# Reading a nanobody interface with trans-3-hydroxy-L-proline dehydratase

The starting design is a nanobody that rests all three CDR loops against a patch of loops, strands and helix on trans-3-hydroxy-L-proline dehydratase (lhpH) from Colwellia psychrerythraea. All structures and binding effects here are computed rather than measured, and may be mistaken.

Target sequence: MTKNIAQAAVKFEQWQPKIEQESYLTINSLECHTGGEPLRIITSGFPVLKGNTILAKANDCKQNYDQLRRALMFEPRGHADMYGAIITDAERDDSHFGAVFIHNEGYSSMCGHAVIALTKTAVESGVVARTGDVTQVVIDVPCGQIYAMAYSHNNVVKHVSFQCVPSFVYAKDQQVEVDGIGMVQFDIAYGGAFYAYVQASSLGLSLVPEQQEKLIAYGRKIKQAIIPQFEINHPTTAELSFLYGVIFIDDSPNQDVHSRNVCIFADGELDRSPTGSGVSGRIALHHAKQQIVLNETITIESILASSFSVRAIETVCFAGFDAVIPEVTGDAYVCGKGQWFINAEDPLKYGFLLR

Starting nanobody: QVQLVESGGGLVQAGGSLRLSCAASEYAFTNYAMAWFRRAPGKEREFVAAISPTGGKTYYADSVKGRFTISRDHAKNTVSLQMNSLRPEDTAVYYCAIKWGFGMDSTPDQYDNWGQGTRVTVSA

This is the structural model for those sequences.
């Protein structure tokens, strides 16, 4: 009786697509999270993307393989708020590798939680050779070149830090009337994307998982109210001239951290992490408001009480803005390896979303 | 960018044999079909043989059926063409090509990447 159960389980594990039936595509992945935000790292089976730049490779994916993005980001292989990275050749001679970022809504130019997971896994897999307890990893992404540092203990990467783009305050002390909510006060800042920053307590919101539906609903409403009233212009890159999301800020019940962030981005996606570009914009706001000095590190929690640390390491002038260069530090974990099958005969092969 | 390198060409007498090999770059070619095409002097490029992404299916041009065998080695990212009973009309430059996705094809326009070619000369 027990022998038959063990044989059955082993036979299920041995299942493979039949070699004579050419109806399957196989995609392999490394499954990670950074502070609870998922990253599916696509390791093999994806088509080689064309283009001499990472941005060109992302456009090739969007134009020619967007169905494959959906197959990997949507149900049943992915889920709502899923995130991934496609590993590519480097664009630049002094970079280790390139990455194209994918998610449920499309493509991103930069993703802090992804950089943290990619850096950890690049060092631990031997893509980048260790140079001691601290190893530099250089990644080409659609928005440019990212320098990350992997901090290891006993050959395990414990922390990753990276320098972000010049981050700056766009508008302070703004307000907008939002149907069903009332008058909402906010600041706008850029840390790789434009966000509106809103004090959660002023709206009776708590930054806890139990309120995730209300936070999403409020984030969408606030974003939709701001968009028609504010012209968002990125000073050098027209494609970045949009309000990406709303970040709710509050005090933390944990006295050992500075505060808590919850980001509602894209079309109602909730970041499980503190949001790398979000904390980058926050540190620019705090510096501009004289609430912190250069090299002063603050720790910001997510809705899950996971955390990033952030500091402004220098000031720069960026296209007429008084900007800072943030450094973000966080932790990633490998939580699985995946082998995914896409069957030509499956009417649902390219995925679906039921939120 | 993907680079394909053919090898194994040369001069051989009619009735002889050659084995062509095509090595893929360091990329894994999971989900790629692989094929051989050839161009004889003064002629257009023609299909020779194809092998499916898994290696489970092969197709051959009528002119080479029974004489040529296509195979692939997934671990080495290589495709090979064993050519037996060679004829002078088999004289050509032989190209390997790859295509991502379901199925395989005898039409050159369906293939994404091509090698530089290796010359085969069959003497009478």

Numbering runs sequentially along each chain, without an antibody scheme. The binder's N-terminus and CDR1 reach target residues including Gly45, Val48 and Asp89, while CDR2 lies against target Ile19 and Glu22. In CDR3, Trp100 occupies a hydrophobic patch and Phe102 rests beside target Tyr24.

## The CDR2 edge

How does p.Ser52Lys in CDR2 compare with the start, the first incumbent?

It is a poorer predicted binder, so the start stays. Binder Ser52 sits against target Glu22, whereas the lysine candidate cannot be placed reliably. Opposite charges might attract, but lysine may be too long for this spot.

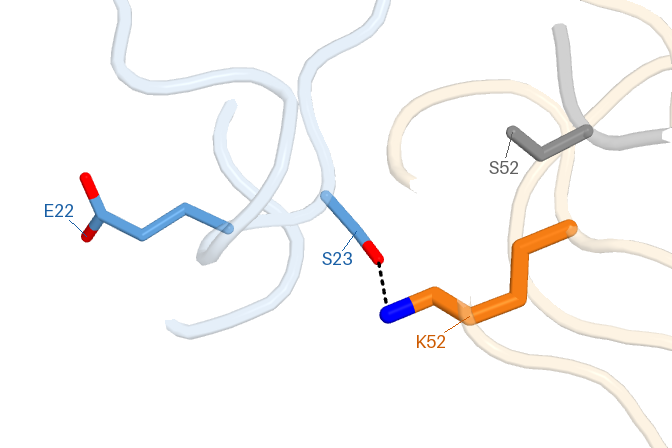
The p.Ser52Lys site with target Glu22 and Ser23, showing the old side chain in gray, the new in orange and target residues in blue. Only one of the repeated predictions is pictured each time, with dashes for its possible hydrogen bonds; the text follows the consensus of the predictions, so the two can differ.

What does p.Thr54His do, two positions along?

Predicted binding is about the same, and threonine stays. Binder Thr54 touches target Ile19 and hydrogen-bonds to its backbone. Histidine still touches Ile19 but bonds instead to target Glu22 and the Tyr24 backbone. Binder Gln1 and Gly55 also gain contacts, so extra contacts need not mean a better design.

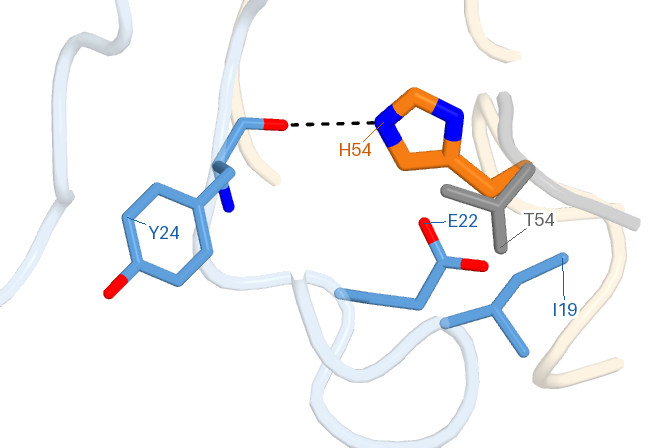
The p.Thr54His site with target Ile19, Glu22 and Tyr24.

## The CDR3 aromatics

What follows from exchanging one aromatic for another with p.Trp100Tyr?

The substitution is expected to enhance affinity slightly, and this candidate becomes the incumbent. Binder Trp100 lies against target Leu25, Phe46, Pro47, Tyr65 and Leu68, and hydrogen-bonds to the Gly45 backbone. Tyrosine keeps that bond and the contacts with Phe46, Pro47 and Leu68. Both residues offer a ring and a hydrogen-bond donor; the contacts do not explain tyrosine's small advantage.

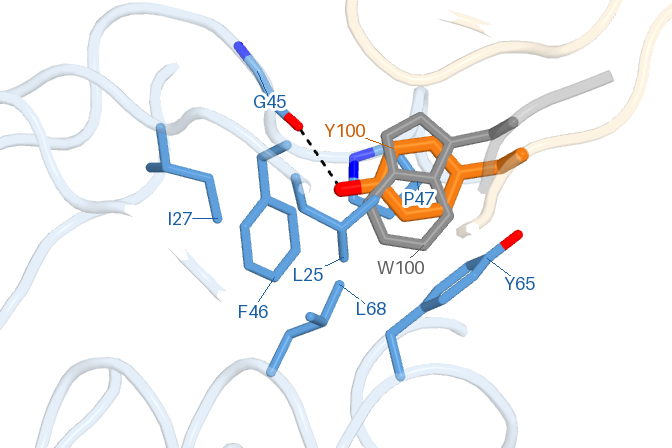
The p.Trp100Tyr site among target Leu25, Gly45, Phe46, Pro47, Tyr65 and Leu68.

How does p.Tyr100Thr fare at the same position?

This candidate is a far poorer predicted binder, and Tyr100 remains. Tyrosine's backbone bond and hydrophobic packing give way to a complex with no dependable arrangement. Threonine also has a hydroxyl, but is probably too short to reach target Gly45 or fill the patch.

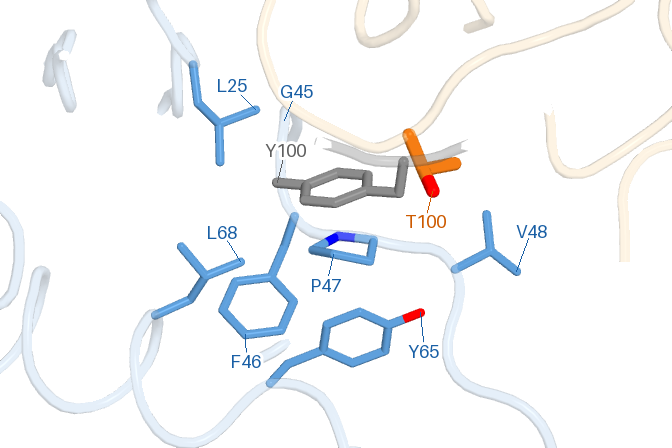
The p.Tyr100Thr site with target Gly45, Phe46, Pro47 and Leu68.

What is the effect of a larger ring nearby, with p.Phe102Trp?

The result is a better predicted binder, and Trp102 is carried forward. In the incumbent, Phe102 touches target Ser23 through Leu25, Ile342 through Ala344, and Lys349. Tryptophan keeps these, reaches Tyr350 and adds hydrogen bonds to the Ser23 and Ile342 backbones. Its broader ring and NH group plausibly suit a surface with exposed backbone. CDR2 also adjusts, gaining bonds to target Glu22 and Ile19 while losing contact with Gln21.

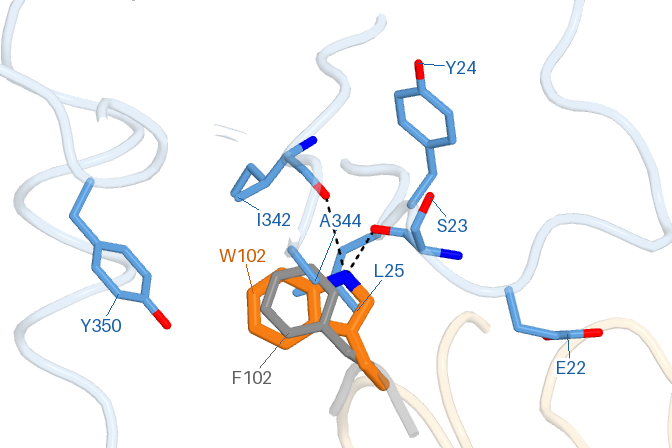
The p.Phe102Trp site with target Ser23, Tyr24, Leu25, Ile342, Ala344 and Tyr350.

## The CDR3 base and CDR2

What happens when p.Asn113Asp puts an acid at the end of CDR3?

It is expected to reduce affinity sharply and is set aside. Binder Asn113 only grazes target Lys50, yet with aspartate the binder's placement becomes uncertain. A neighboring lysine does not guarantee a useful salt bridge.

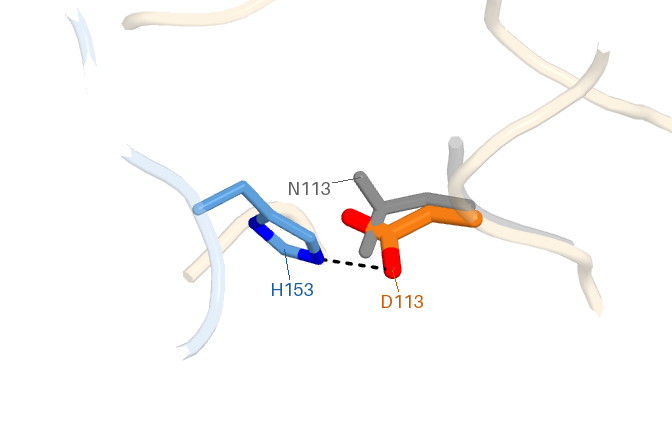
The p.Asn113Asp site with target His153, the old binder overlaid on the new pose.

How does a nonpolar residue do there, with p.Asn113Val?

It too gives a far poorer predicted binder, leaving the incumbent unchanged. Again, a glancing contact with target Lys50 gives way to an unreliable pose. Charge alone cannot account for both losses, and the contacts leave the cause open.

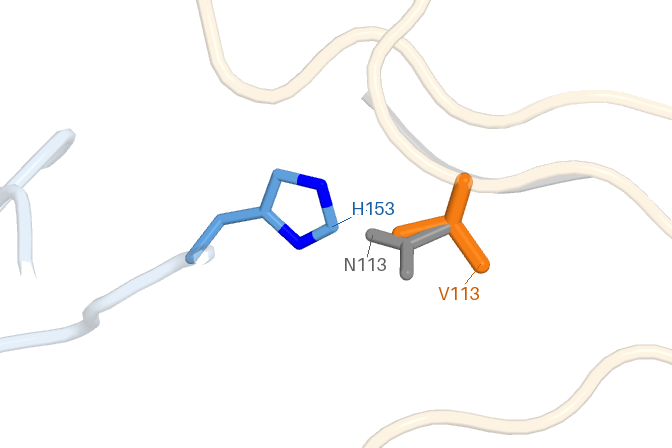
The p.Asn113Val site with target His153, the old binder overlaid on the new pose.

With Tyr100 and Trp102 in the binder, what does p.Thr54His do in CDR2?

Predicted affinity again hardly moves, and Thr54 stays. Threonine here engages target Ile19 and Glu22, while histidine holds only Glu22. Binder Gly55 gains a backbone bond to Glu22, but Lys57 loses its contact there and Trp102 loses its bond to target Ile342. These shifts may offset one another.

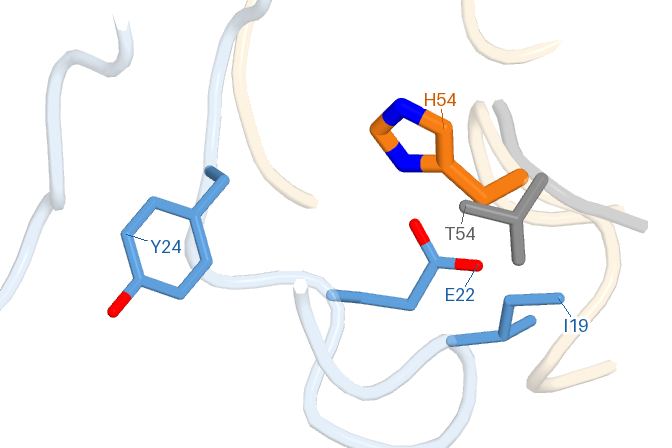
The p.Thr54His site beside target Ile19, Glu22 and Tyr24.

What comes of an aromatic at the CDR3 base, with p.Asn113Tyr?

This substitution is expected to enhance affinity and joins the incumbent. Where asparagine merely brushes target Lys50, tyrosine lies against it and hydrogen-bonds to the Val48 backbone. The backbone of binder Gln1 also gains a bond to target Asp89. Tyrosine's reach probably lets it span a gap that asparagine, aspartate and valine cannot.

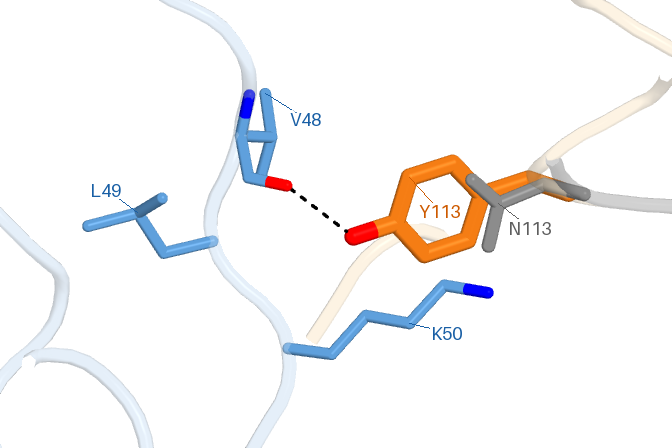
The p.Asn113Tyr site with target Val48, Leu49 and Lys50.

## Around target Gly45

How does p.Ala28Lys in CDR1 affect the design?

Expected affinity is essentially unchanged, so alanine stays. Neither residue makes a lasting contact with the target, and the flexible lysine presumably remains in solvent.

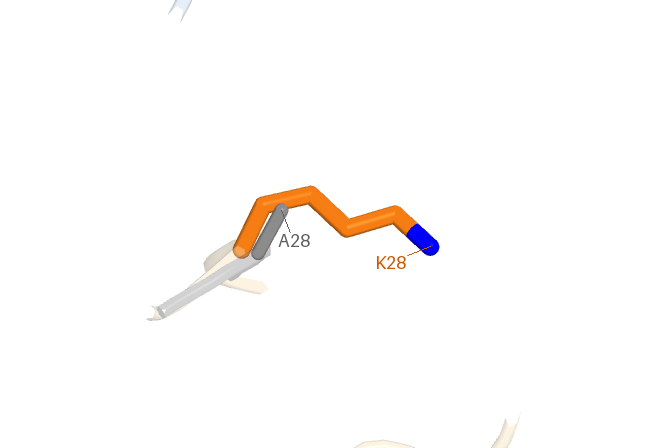
The p.Ala28Lys site, with no target residue close enough to draw.

In the current incumbent, what does p.Tyr100Trp do in CDR3?

The two are comparable predicted binders, and Tyr100 is retained. Tryptophan keeps the bond to target Gly45 and trades contact with Phe46 for Tyr65. Elsewhere, binder Gln1 loses target Asp89, and Trp102 loses target Tyr24. Tyrosine's slight earlier advantage does not recur, suggesting that either ring suits this patch.

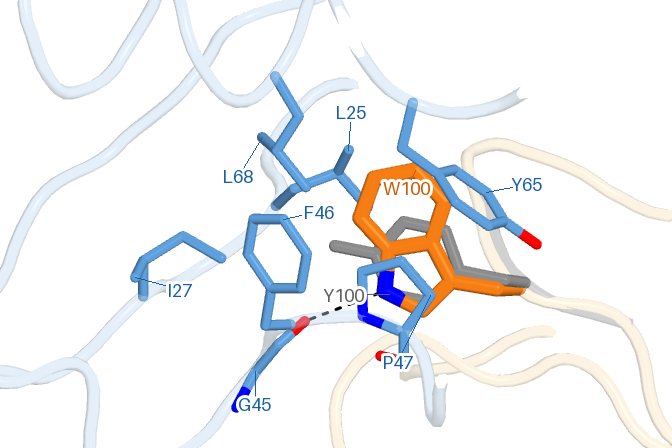
The p.Tyr100Trp site among target Leu25, Gly45, Phe46, Pro47, Tyr65 and Leu68.

What about an acid in CDR1, with p.Ala28Asp?

A slightly better predicted binder results, and it becomes the incumbent. Unlike alanine, aspartate touches target Ser44 and hydrogen-bonds to the Gly45 backbone, although binder Thr30 loses its contact with Gly45. A short hydrogen-bond acceptor seems to offer something that alanine and lysine lack.

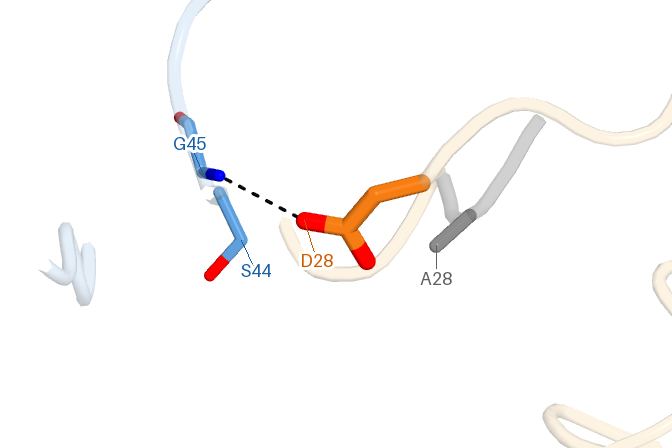
The p.Ala28Asp site with target Ser44 and Gly45.

## The CDR2 and CDR1 flanks

What does adding a side chain to CDR2 with p.Gly56Leu do?

It leaves predicted binding about level and is not kept. Glycine scarcely reaches target Ile19, while leucine rests against it. Binder Lys57 gains a bond to the target Glu20 backbone, but Thr54 loses its bond to Ile19 and Ser52 its packing against Glu22. The exchange appears roughly even.

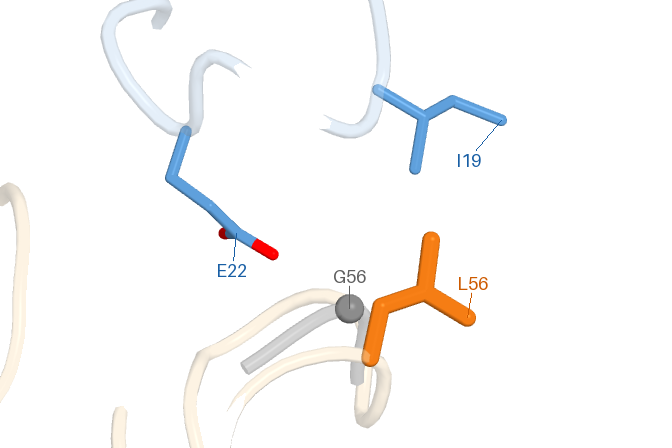
The p.Gly56Leu site with target Ile19 and Glu22.

How does p.Tyr27Leu in CDR1 compare with the incumbent?

It is expected to reduce affinity greatly, so Tyr27 stays. Tyrosine touches target Val48 and Asp89 and hydrogen-bonds to the latter. Leucine keeps only Val48, and binder Gln1 also loses its bond to Asp89. Losing this polar anchor probably outweighs the contacts gained by binder Thr30 and CDR2.

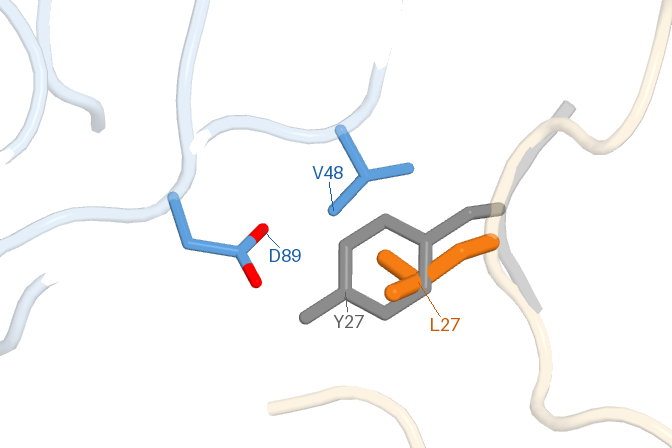
The p.Tyr27Leu site with target Val48 and Asp89.

## The whole interface

The best design carries p.Ala28Asp + p.Trp100Tyr + p.Phe102Trp + p.Asn113Tyr. It is a far better predicted binder than the start, with a confidently modelled interface.

Its sequence: QVQLVESGGGLVQAGGSLRLSCAASEYDFTNYAMAWFRRAPGKEREFVAAISPTGGKTYYADSVKGRFTISRDHAKNTVSLQMNSLRPEDTAVYYCAIKYGWGMDSTPDQYDYWGQGTRVTVSA

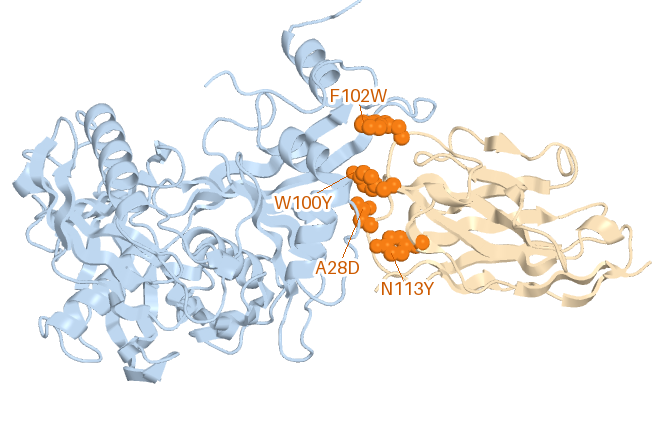
The whole complex, with the target pale blue, the binder pale orange and side chains that differ from the start as orange spheres.

The predictions favor large aromatics that both pack and hydrogen-bond, often to the target's backbone. In CDR3, that means tyrosine or tryptophan at 100 for the patch around target Pro47 and Leu68, tryptophan at 102 between the target's Ser23 and Ile342 segments, and tyrosine at 113 for target Val48 and Lys50. In CDR1, they favor Tyr27 facing target Asp89 and, slightly, Asp28 beside target Gly45. Binder Asn31 and Tyr32 also bond to the target's backbone, though neither is varied here.

Extra bulk at binder positions 54 and 56, or lysine at 28, brings no predicted benefit. The predictions argue against lysine at 52, threonine at 100, leucine at 27, and aspartate or valine at 113. On this surface, they reward reach and hydrogen-bond fit more than simply placing opposite charges near each other.